User: What is the target, and where does the binder sit?

Target sequence: ISAWNMSNAQTVMNMFAGARKFNQNISAWNMSNVNHFGNMFQETLAFNQDISGWDMSSGQNFSGMFQNAYAFNQDISAWNVSSGIYFNNMFKAANAFNQDISSWDVAAAASWYDFNFASSLASENIPAKFR

Starting nanobody (VHH): QVQLQESGGGLVQPGGSLRLSCAASGSVSSIISMGWYRQPPGKQREWVATITRDGDTAYADSVKGRFAISRDNAKNTVYLQMNDLKPEDTAVYYCNARSEDSQSWGQGTQVTVSS

This is the structural model for those sequences.
């Protein structure tokens, strides 16, 4: 599925939710028009492909995007999440994730409960607003 | 509510093997996954491996192909078989048990890989 044309997609909510063995290279996907990433990788136990190059600037809903994504630990600190409104559970139970995302612009965020609960993501590595 | 006791750590030469054990007691029916984390000297604790209630396993990239996690349900015990050990595997290894709203940690067992 690495060759899929995603340039017109607006939502990928639940796209790989529960796909426990999914780990295909999707780094080349054009995500610039996607608004809704909710649960995209929820319970993807093996996923750890480098998606740091994705354009996230249109993203509004990140709720549960990596919830229970046990293996994911790519450096996404450069993502532009400034349009983000919902961050609930985004890294809840993300066992491996510990990248410094403290510089993310989250001024527009309306909710972020359990953002990093039971993850490896340390409190000093999350945006100050979410602490 | 869940108590965890690790064992099996020790000193081993590079290329050697160890098997870690973690026995769970207390409210064990609430456990949805068990796993292993490690804290190398002077570094943050990092995830190693997890086994779910359904028996699915997941591993950090650094240990894939060398480590294997398994469970003996009759003993409420999880094992980590560590093969082809390298000096960078030196760490305190912690057992973790996760329930819906909480998690429990063992006290840790030292693994040292040195010639």
């Amino acid at each position: 599925i690495s060759a899929w044309n995603m340039s017109n997609a607006q939502t990928v909510m639940n796209m790989f939710a529960g796909a426990r063995k999914f780990n295909q290279n999707i780094s080349a996907w054009n995500m610039s028009n996607v608004n809704h990433f909710g649960n995209m990788f929820q319970e993807t136990l093996a996923f750890n492909q480098d998606i740091s190059g994705w354009d996230m600037s249109s993203g509004q809903n990140f709720s549960g995007m990596f919830q229970n994504a046990y293996a994911f630990n790519q450096d996404i600190s450069a993502w532009n999440v400034s349009s983000g409104i919902y961050f609930n559970n985004m890294f809840k139970a993300a066992n491996a994730f510990n990248q410094d995302i403290s510089s993310w612009d989250v001024a527009a965020a309306a909710s972020w409960y359990d953002f990093n609960f039971a993850s490896s993501l340390a409190s000093e590595n999350i945006p100050a607003k979410f602490r | 509510q869940v108590q965890l006791q690790e064992s099996g750590g020790g000193l081993v030469q590079p290329g050697g093997s160890l098997r870690l054990s973690c026995a769970a007691s207390g409210s064990v029916s609430s456990i949805i996954s068990m796993g292993w984390y490690r804290q190398p000297p002077g570094k943050q604790r990092e995830w190693v491996a997890t086994i779910t209630r359904d028996g699915d396993t997941a591993y950090a990239d650094s240990v894939k192909g060398r480590f294997a996690i398994s469970r003996d349900n009759a003993k409420n015990t999880v094992y980590l078989q560590m093969n082809d050990l390298k000096p960078e595997d030196t760490a305190v290894y912690y057992c973790n048990a996760r329930s819906e709203d909480s998690q429990s940690w063992g006290q840790g067992t030292q693994v040292t890989v040195s010639s």

Expert: The target is a BspA family leucine-rich repeat surface protein from Vibrio, possibly a single domain of it. The site consists mostly of loops. The nanobody's CDR2 meets target Arg20, Leu45 and Tyr70, its framework covers target Tyr70 and Asn95, and its CDR3 reaches target Ala93 and Ala118. Numbering runs sequentially along each chain, without an antibody scheme. All structures and outcomes here are computed, and none is confirmed by experiment.

User: What is your verdict on T50I/D56N/D101M: a help, a hindrance, or neither?

Expert: A large hindrance, by prediction. Binder Thr50 originally rests against target Tyr70 and hydrogen-bonds to target Asn95, while binder Asp56 forms a salt bridge with target Arg20. Binder Asp101 only grazes target Phe117. Isoleucine lacks threonine's hydroxyl, which may matter, but the variant has no reliable placement and no single change can be blamed. The starting design remains the incumbent.

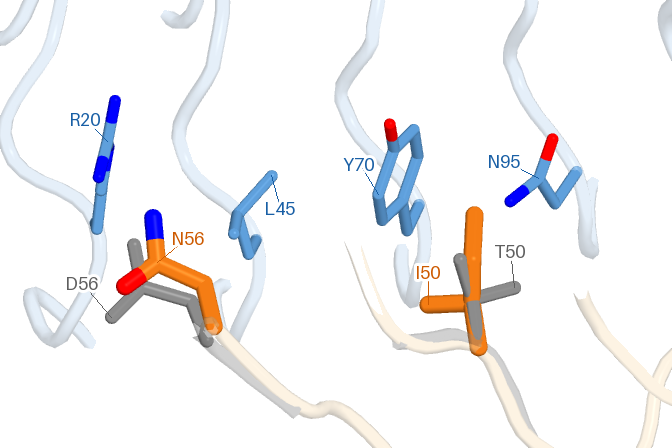
T50I/D56N is overlaid on the earlier pose, with old side chains gray, new ones orange, and target Arg20, Leu45, Tyr70 and Asn95 blue. These views use one predicted model apiece and draw its polar contacts as dashes; the discussion ignores those that don't recur across predictions.

User: Would you expect S33D/D101R to loosen the binder's hold?

Expert: No, the predicted hold tightens, and this variant becomes the incumbent. Binder Asp33 hydrogen-bonds to target Tyr70, which serine hardly reached, while position 101 still only brushes target Phe117. Binder Glu100 gains a salt bridge with target Lys92, and binder Arg98 trades hydrogen bonds to target Asn95 and Ala118 for one to Asn68. The new polar contacts plausibly help, though neither change is isolated.

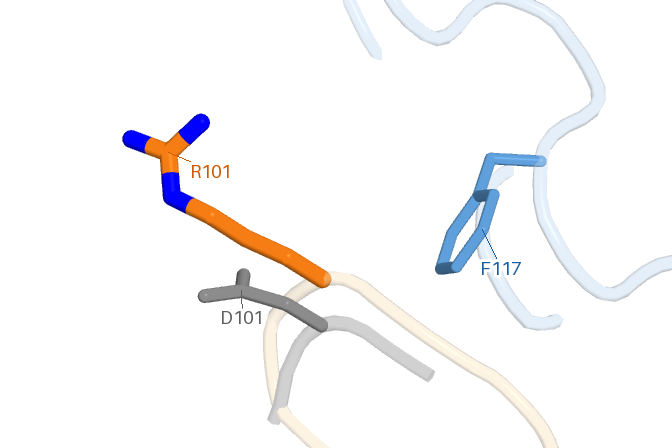
D101R is shown with target Phe117.

User: Would T50N/S99I help or hurt the interaction?

Expert: It is predicted to hurt, so the incumbent stays. Binder Asn50 keeps threonine's contacts with target Tyr70 and Asn95, and position 99 gives up only a faint touch on target Phe117. The cost may be indirect: binder Glu100 loses its salt bridge, and binder Arg98 no longer lies against target Ala118.

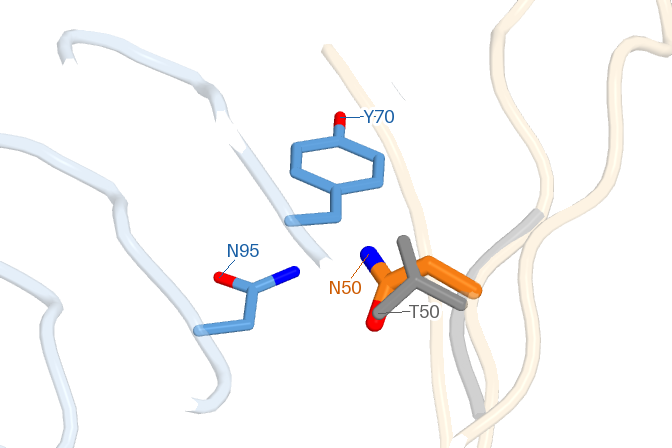
T50N is shown with target Tyr70 and Asn95.

User: How is binding affected by T52L/S102E/Q103N?

Expert: Positively, in the prediction, and all three changes carry forward. Binder Leu52 reaches target Leu45 as well as Tyr70, a patch suited to a nonpolar side chain. Binder Glu102 still skims target Phe117, and binder Asn103 still meets target Ala118. Binder Arg98 recovers its original hydrogen bonds and binder Tyr37 settles against target Asn95, although binder Ala58 and Asp61 lose contacts. The credit cannot be divided among the changes.

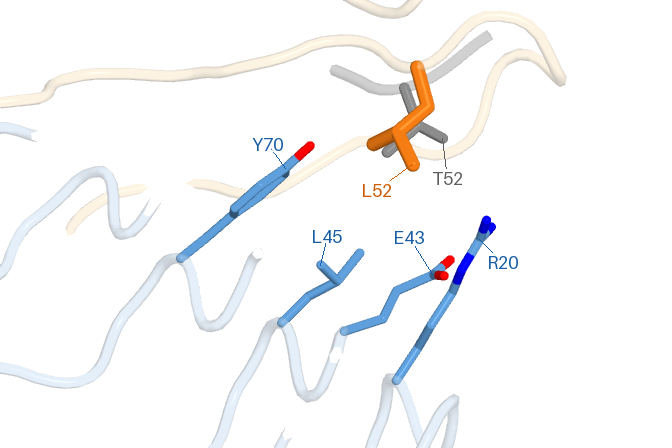
T52L is shown with target Arg20, Glu43, Leu45 and Tyr70.

User: Predict the direction in which L52F/D54H shifts affinity.

Expert: Downward; predicted affinity drops sharply, and the incumbent stays. A bulky ring replaces the leucine lying on target Leu45 and Tyr70, and histidine removes the negative charge that binder Asp54 offers target Arg20. Either could be costly, but without a dependable pose the contacts cannot say which.

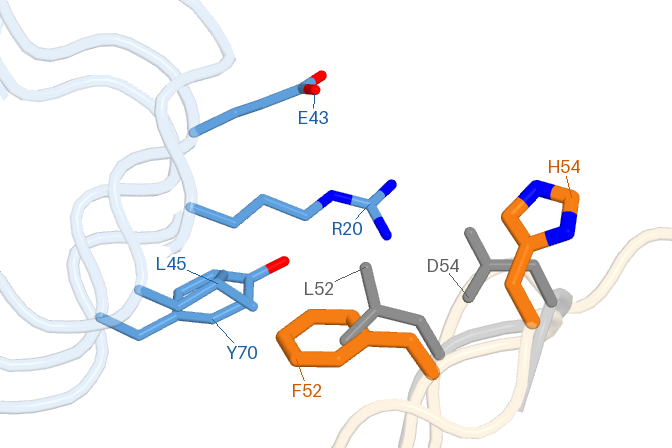
L52F/D54H is shown with target Arg20, Glu43, Leu45 and Tyr70.

User: Is D56L/R98A a help, a hindrance, or neither?

Expert: A severe hindrance to modelled binding, so neither change is kept. In the incumbent, Asp56 pairs with target Arg20. Binder Arg98 lies against target Ala93 and Ala118 while hydrogen-bonding to target Asn95 and the Ala118 backbone. Neither new side chain can make those polar contacts, a possible cause, but the variant yields no trustworthy pose.

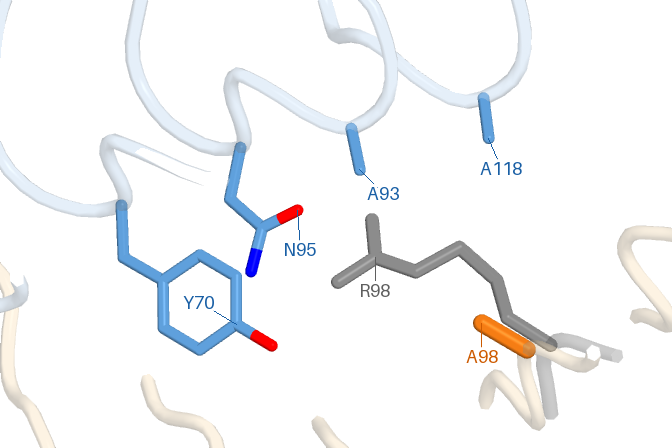
R98A is shown with target Tyr70, Ala93, Asn95 and Ala118.

User: Would you expect R98S/R101I to loosen the hold?

Expert: Yes, the computed hold loosens greatly, and the incumbent stands. Binder Ser98 only brushes target Tyr70 and Asn95, apparently too short to replace arginine. Binder Arg101 hydrogen-bonds to target Tyr113 in the incumbent, whereas isoleucine merely grazes target Phe117. The nanobody also shifts, and its Trp47 comes away from target Asn95 and Ala96.

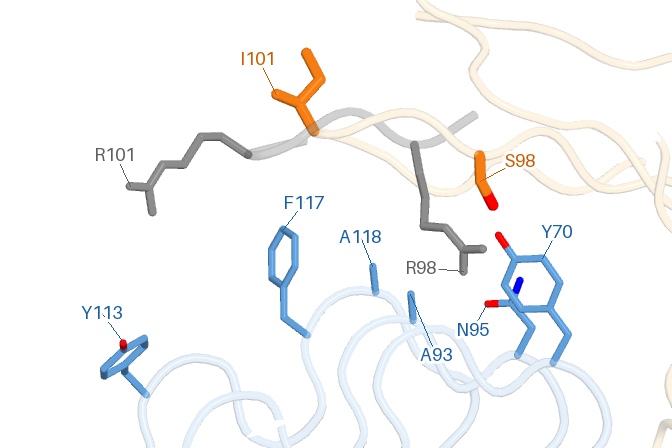
R98S/R101I is shown with target Tyr70, Ala93, Asn95, Tyr113, Phe117 and Ala118.

User: Would L52K help or hurt?

Expert: It hurts predicted binding, so leucine stays. Lysine gains a salt bridge with target Glu43 but gives up the packing on target Leu45 and Tyr70, and it lies against the similarly charged target Arg20. Repulsion and lost nonpolar contact probably outweigh the new pairing.

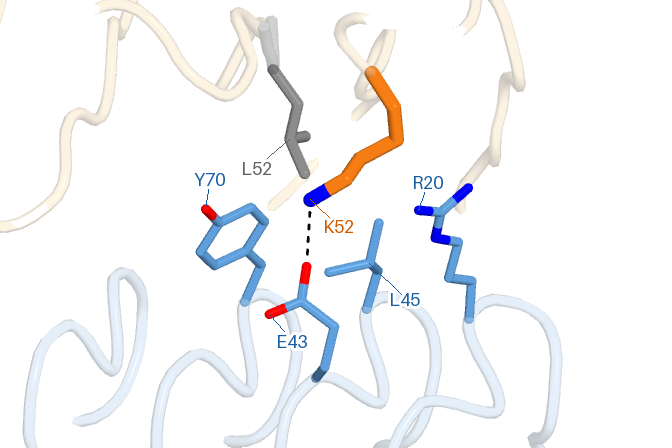
L52K is shown with target Arg20, Glu43, Leu45 and Tyr70.

User: How is binding affected by D56T?

Expert: It isn't, really, as modelled, and the incumbent keeps Asp56. The salt bridge with target Arg20 becomes a hydrogen bond, while binder Tyr37 and Leu52 lose some packing. A neutral polar partner for that arginine seems sufficient at this position.

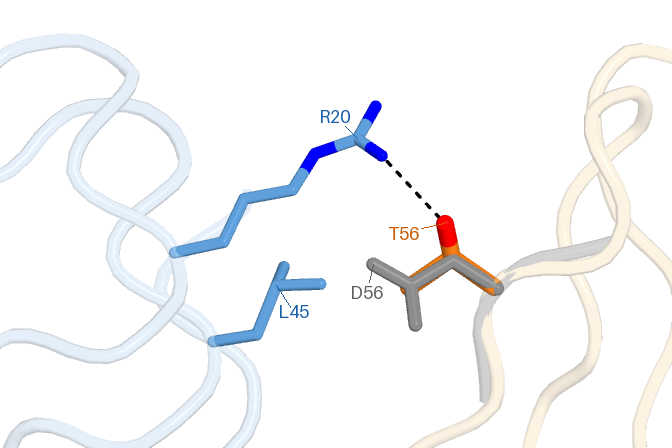
D56T is shown with target Arg20 and Leu45.

User: Which way does L52M/R98I shift affinity?

Expert: Steeply downward, by prediction, leaving the incumbent in place. Binder Met52 keeps leucine's partners and adds target Arg20 and Glu43. Binder Ile98 still touches target Ala118 but loses target Ala93 and arginine's hydrogen bonds. That loss is a likely cause, although methionine may contribute.

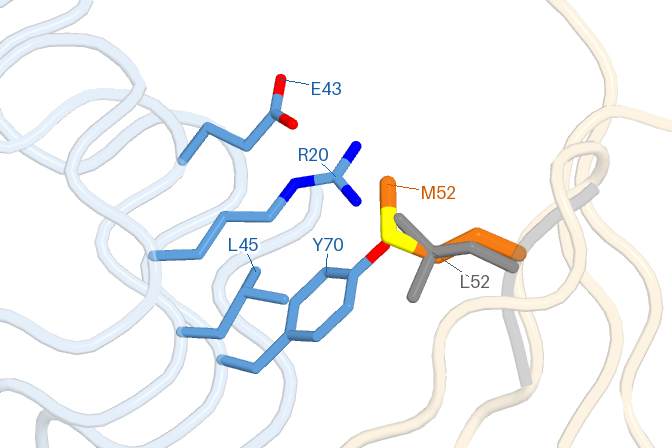
L52M is shown with target Arg20, Glu43, Leu45 and Tyr70.

User: What is your verdict on R98F?

Expert: A major hindrance to predicted binding, so arginine stays. Phenylalanine keeps the packing on target Ala93 and Ala118 and adds target Phe117, but its ring cannot replace the hydrogen bonds to target Asn95 and the Ala118 backbone. This lone change isolates position 98 and suggests that extra nonpolar contact is no substitute for arginine's polar tip.

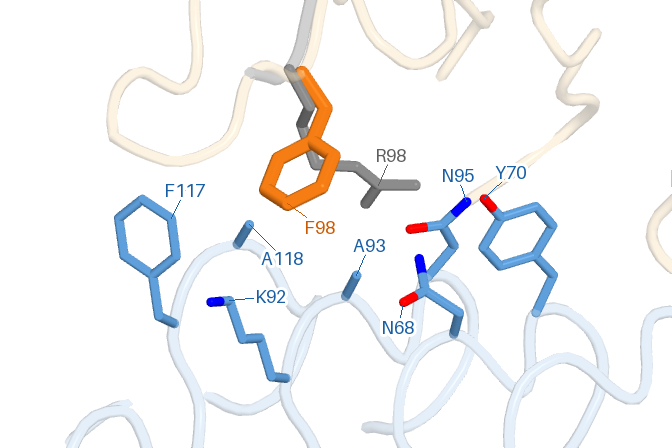
R98F is shown with target residues including Ala93, Asn95, Phe117 and Ala118.

User: Would you expect L52M/E100W/N103V to loosen the hold?

Expert: Yes, it is expected to loosen, and nothing carries forward. Binder Met52 adds contact with target Arg20, and binder Val103 still meets target Ala118. Binder Trp100 exchanges the salt bridge with target Lys92 for a glancing touch on target Phe117, and binder Arg98 loses its packing on target Ala118. These losses may outweigh a new salt bridge between binder Arg101 and target Asp114.

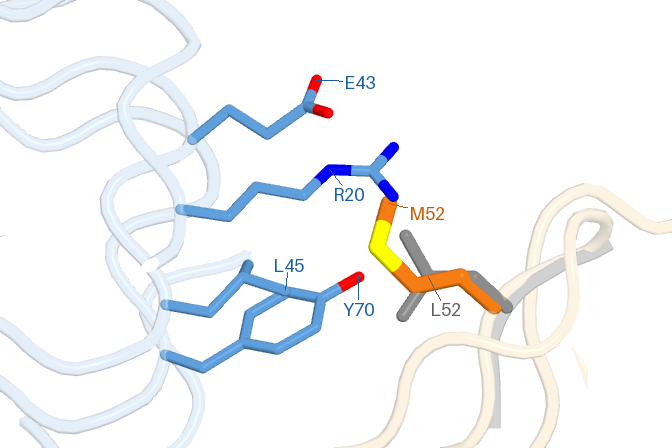
L52M is shown with target Arg20, Glu43, Leu45 and Tyr70.

User: Would R101W help or hurt the interaction?

Expert: It hurts in the prediction, so the incumbent stays. Arginine's hydrogen bond to target Tyr113 disappears, and tryptophan scarcely reaches target Tyr113 and Phe117. Despite those aromatic neighbours, the ring seems to find too little packing to compensate.

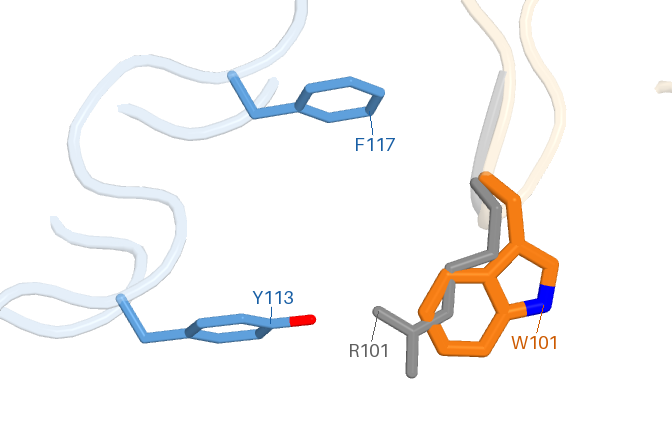
R101W is shown with target Tyr113 and Phe117.

User: How is binding affected by I32R?

Expert: Positively, as computed, making this variant the incumbent. Binder Ile32 in CDR1 has no consistent target contact, whereas the longer, positive arginine forms a salt bridge with target Glu43. The gain probably comes from adding that pair without sacrificing a contact at this position, unlike L52K, which reaches the same glutamate.

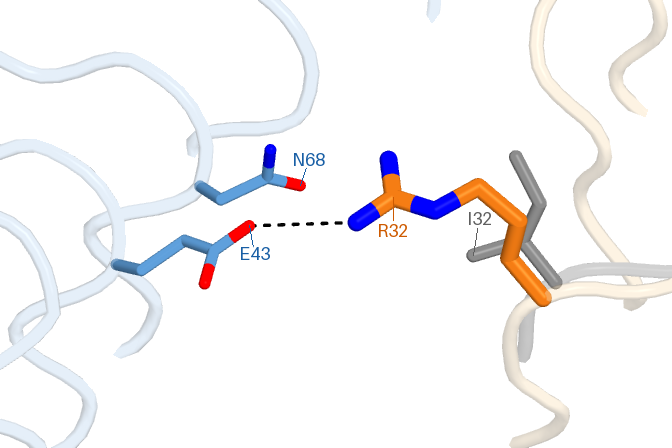
I32R is shown with target Glu43 and Asn68.

User: Predict the direction in which D33T/T57A/R98V shifts affinity.

Expert: Downward; modelled affinity drops, and the incumbent stands. Binder Thr33 loses aspartate's hydrogen bond to target Tyr70, and position 57 gains only a faint touch on target Leu45. Binder Val98 retains packing on target Ala118 but none of arginine's hydrogen bonds. The polar losses are plausible causes, though their shares are unknown.

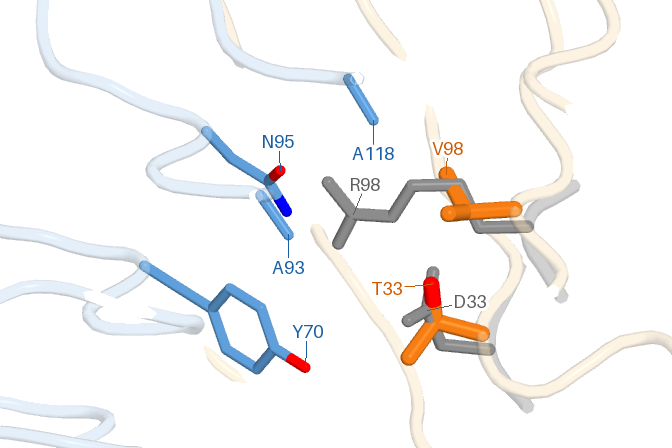
D33T/R98V is shown with target Tyr70, Ala93, Asn95 and Ala118.

User: Which design is best overall?

Expert: The incumbent carrying I32R/S33D/T52L/D101R/S102E/Q103N. It is predicted to bind far better than the start, with a confidently modelled interface.

Final sequence: QVQLQESGGGLVQPGGSLRLSCAASGSVSSIRDMGWYRQPPGKQREWVATILRDGDTAYADSVKGRFAISRDNAKNTVYLQMNDLKPEDTAVYYCNARSERENSWGQGTQVTVSS

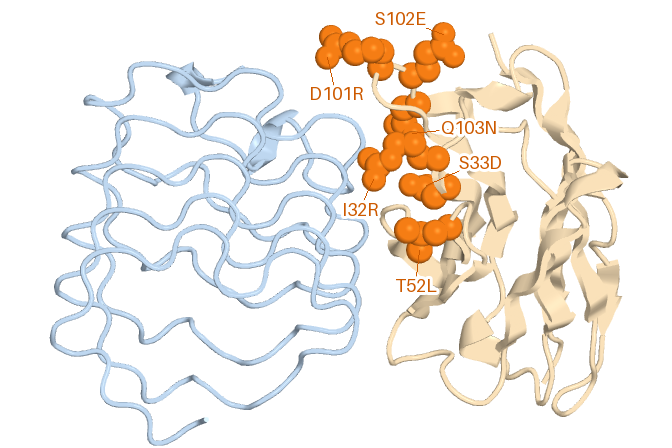
The final complex shows the target in pale blue and the binder in pale orange, with side chains that differ from the start as orange spheres.

User: What does this target want from a binder?

Expert: The predictions favor packing surrounded by well-matched polar contacts. Binder Tyr37, Trp47 and Thr50 cover the region around target Tyr70 and Asn95, although the first two are never varied. The clearest preference is for arginine at binder position 98, combining packing with hydrogen bonds to target Asn95 and the Ala118 backbone. Every variant replacing it fares worse.

Around that centre, they favor binder Arg32 for target Glu43, and a moderately sized nonpolar residue, Leu52, against target Tyr70. With less direct evidence, they favor acidic residues at binder positions 33, 54 and 100, facing target Tyr70, Arg20 and Lys92 respectively. Binder position 56 accepts aspartate or threonine. Position 101 prefers arginine to tryptophan, though it is not a steady contact in the final complex.

The predictions argue against placing positive charge beside target Arg20, and against trading CDR3 hydrogen bonds or salt bridges for hydrophobic bulk.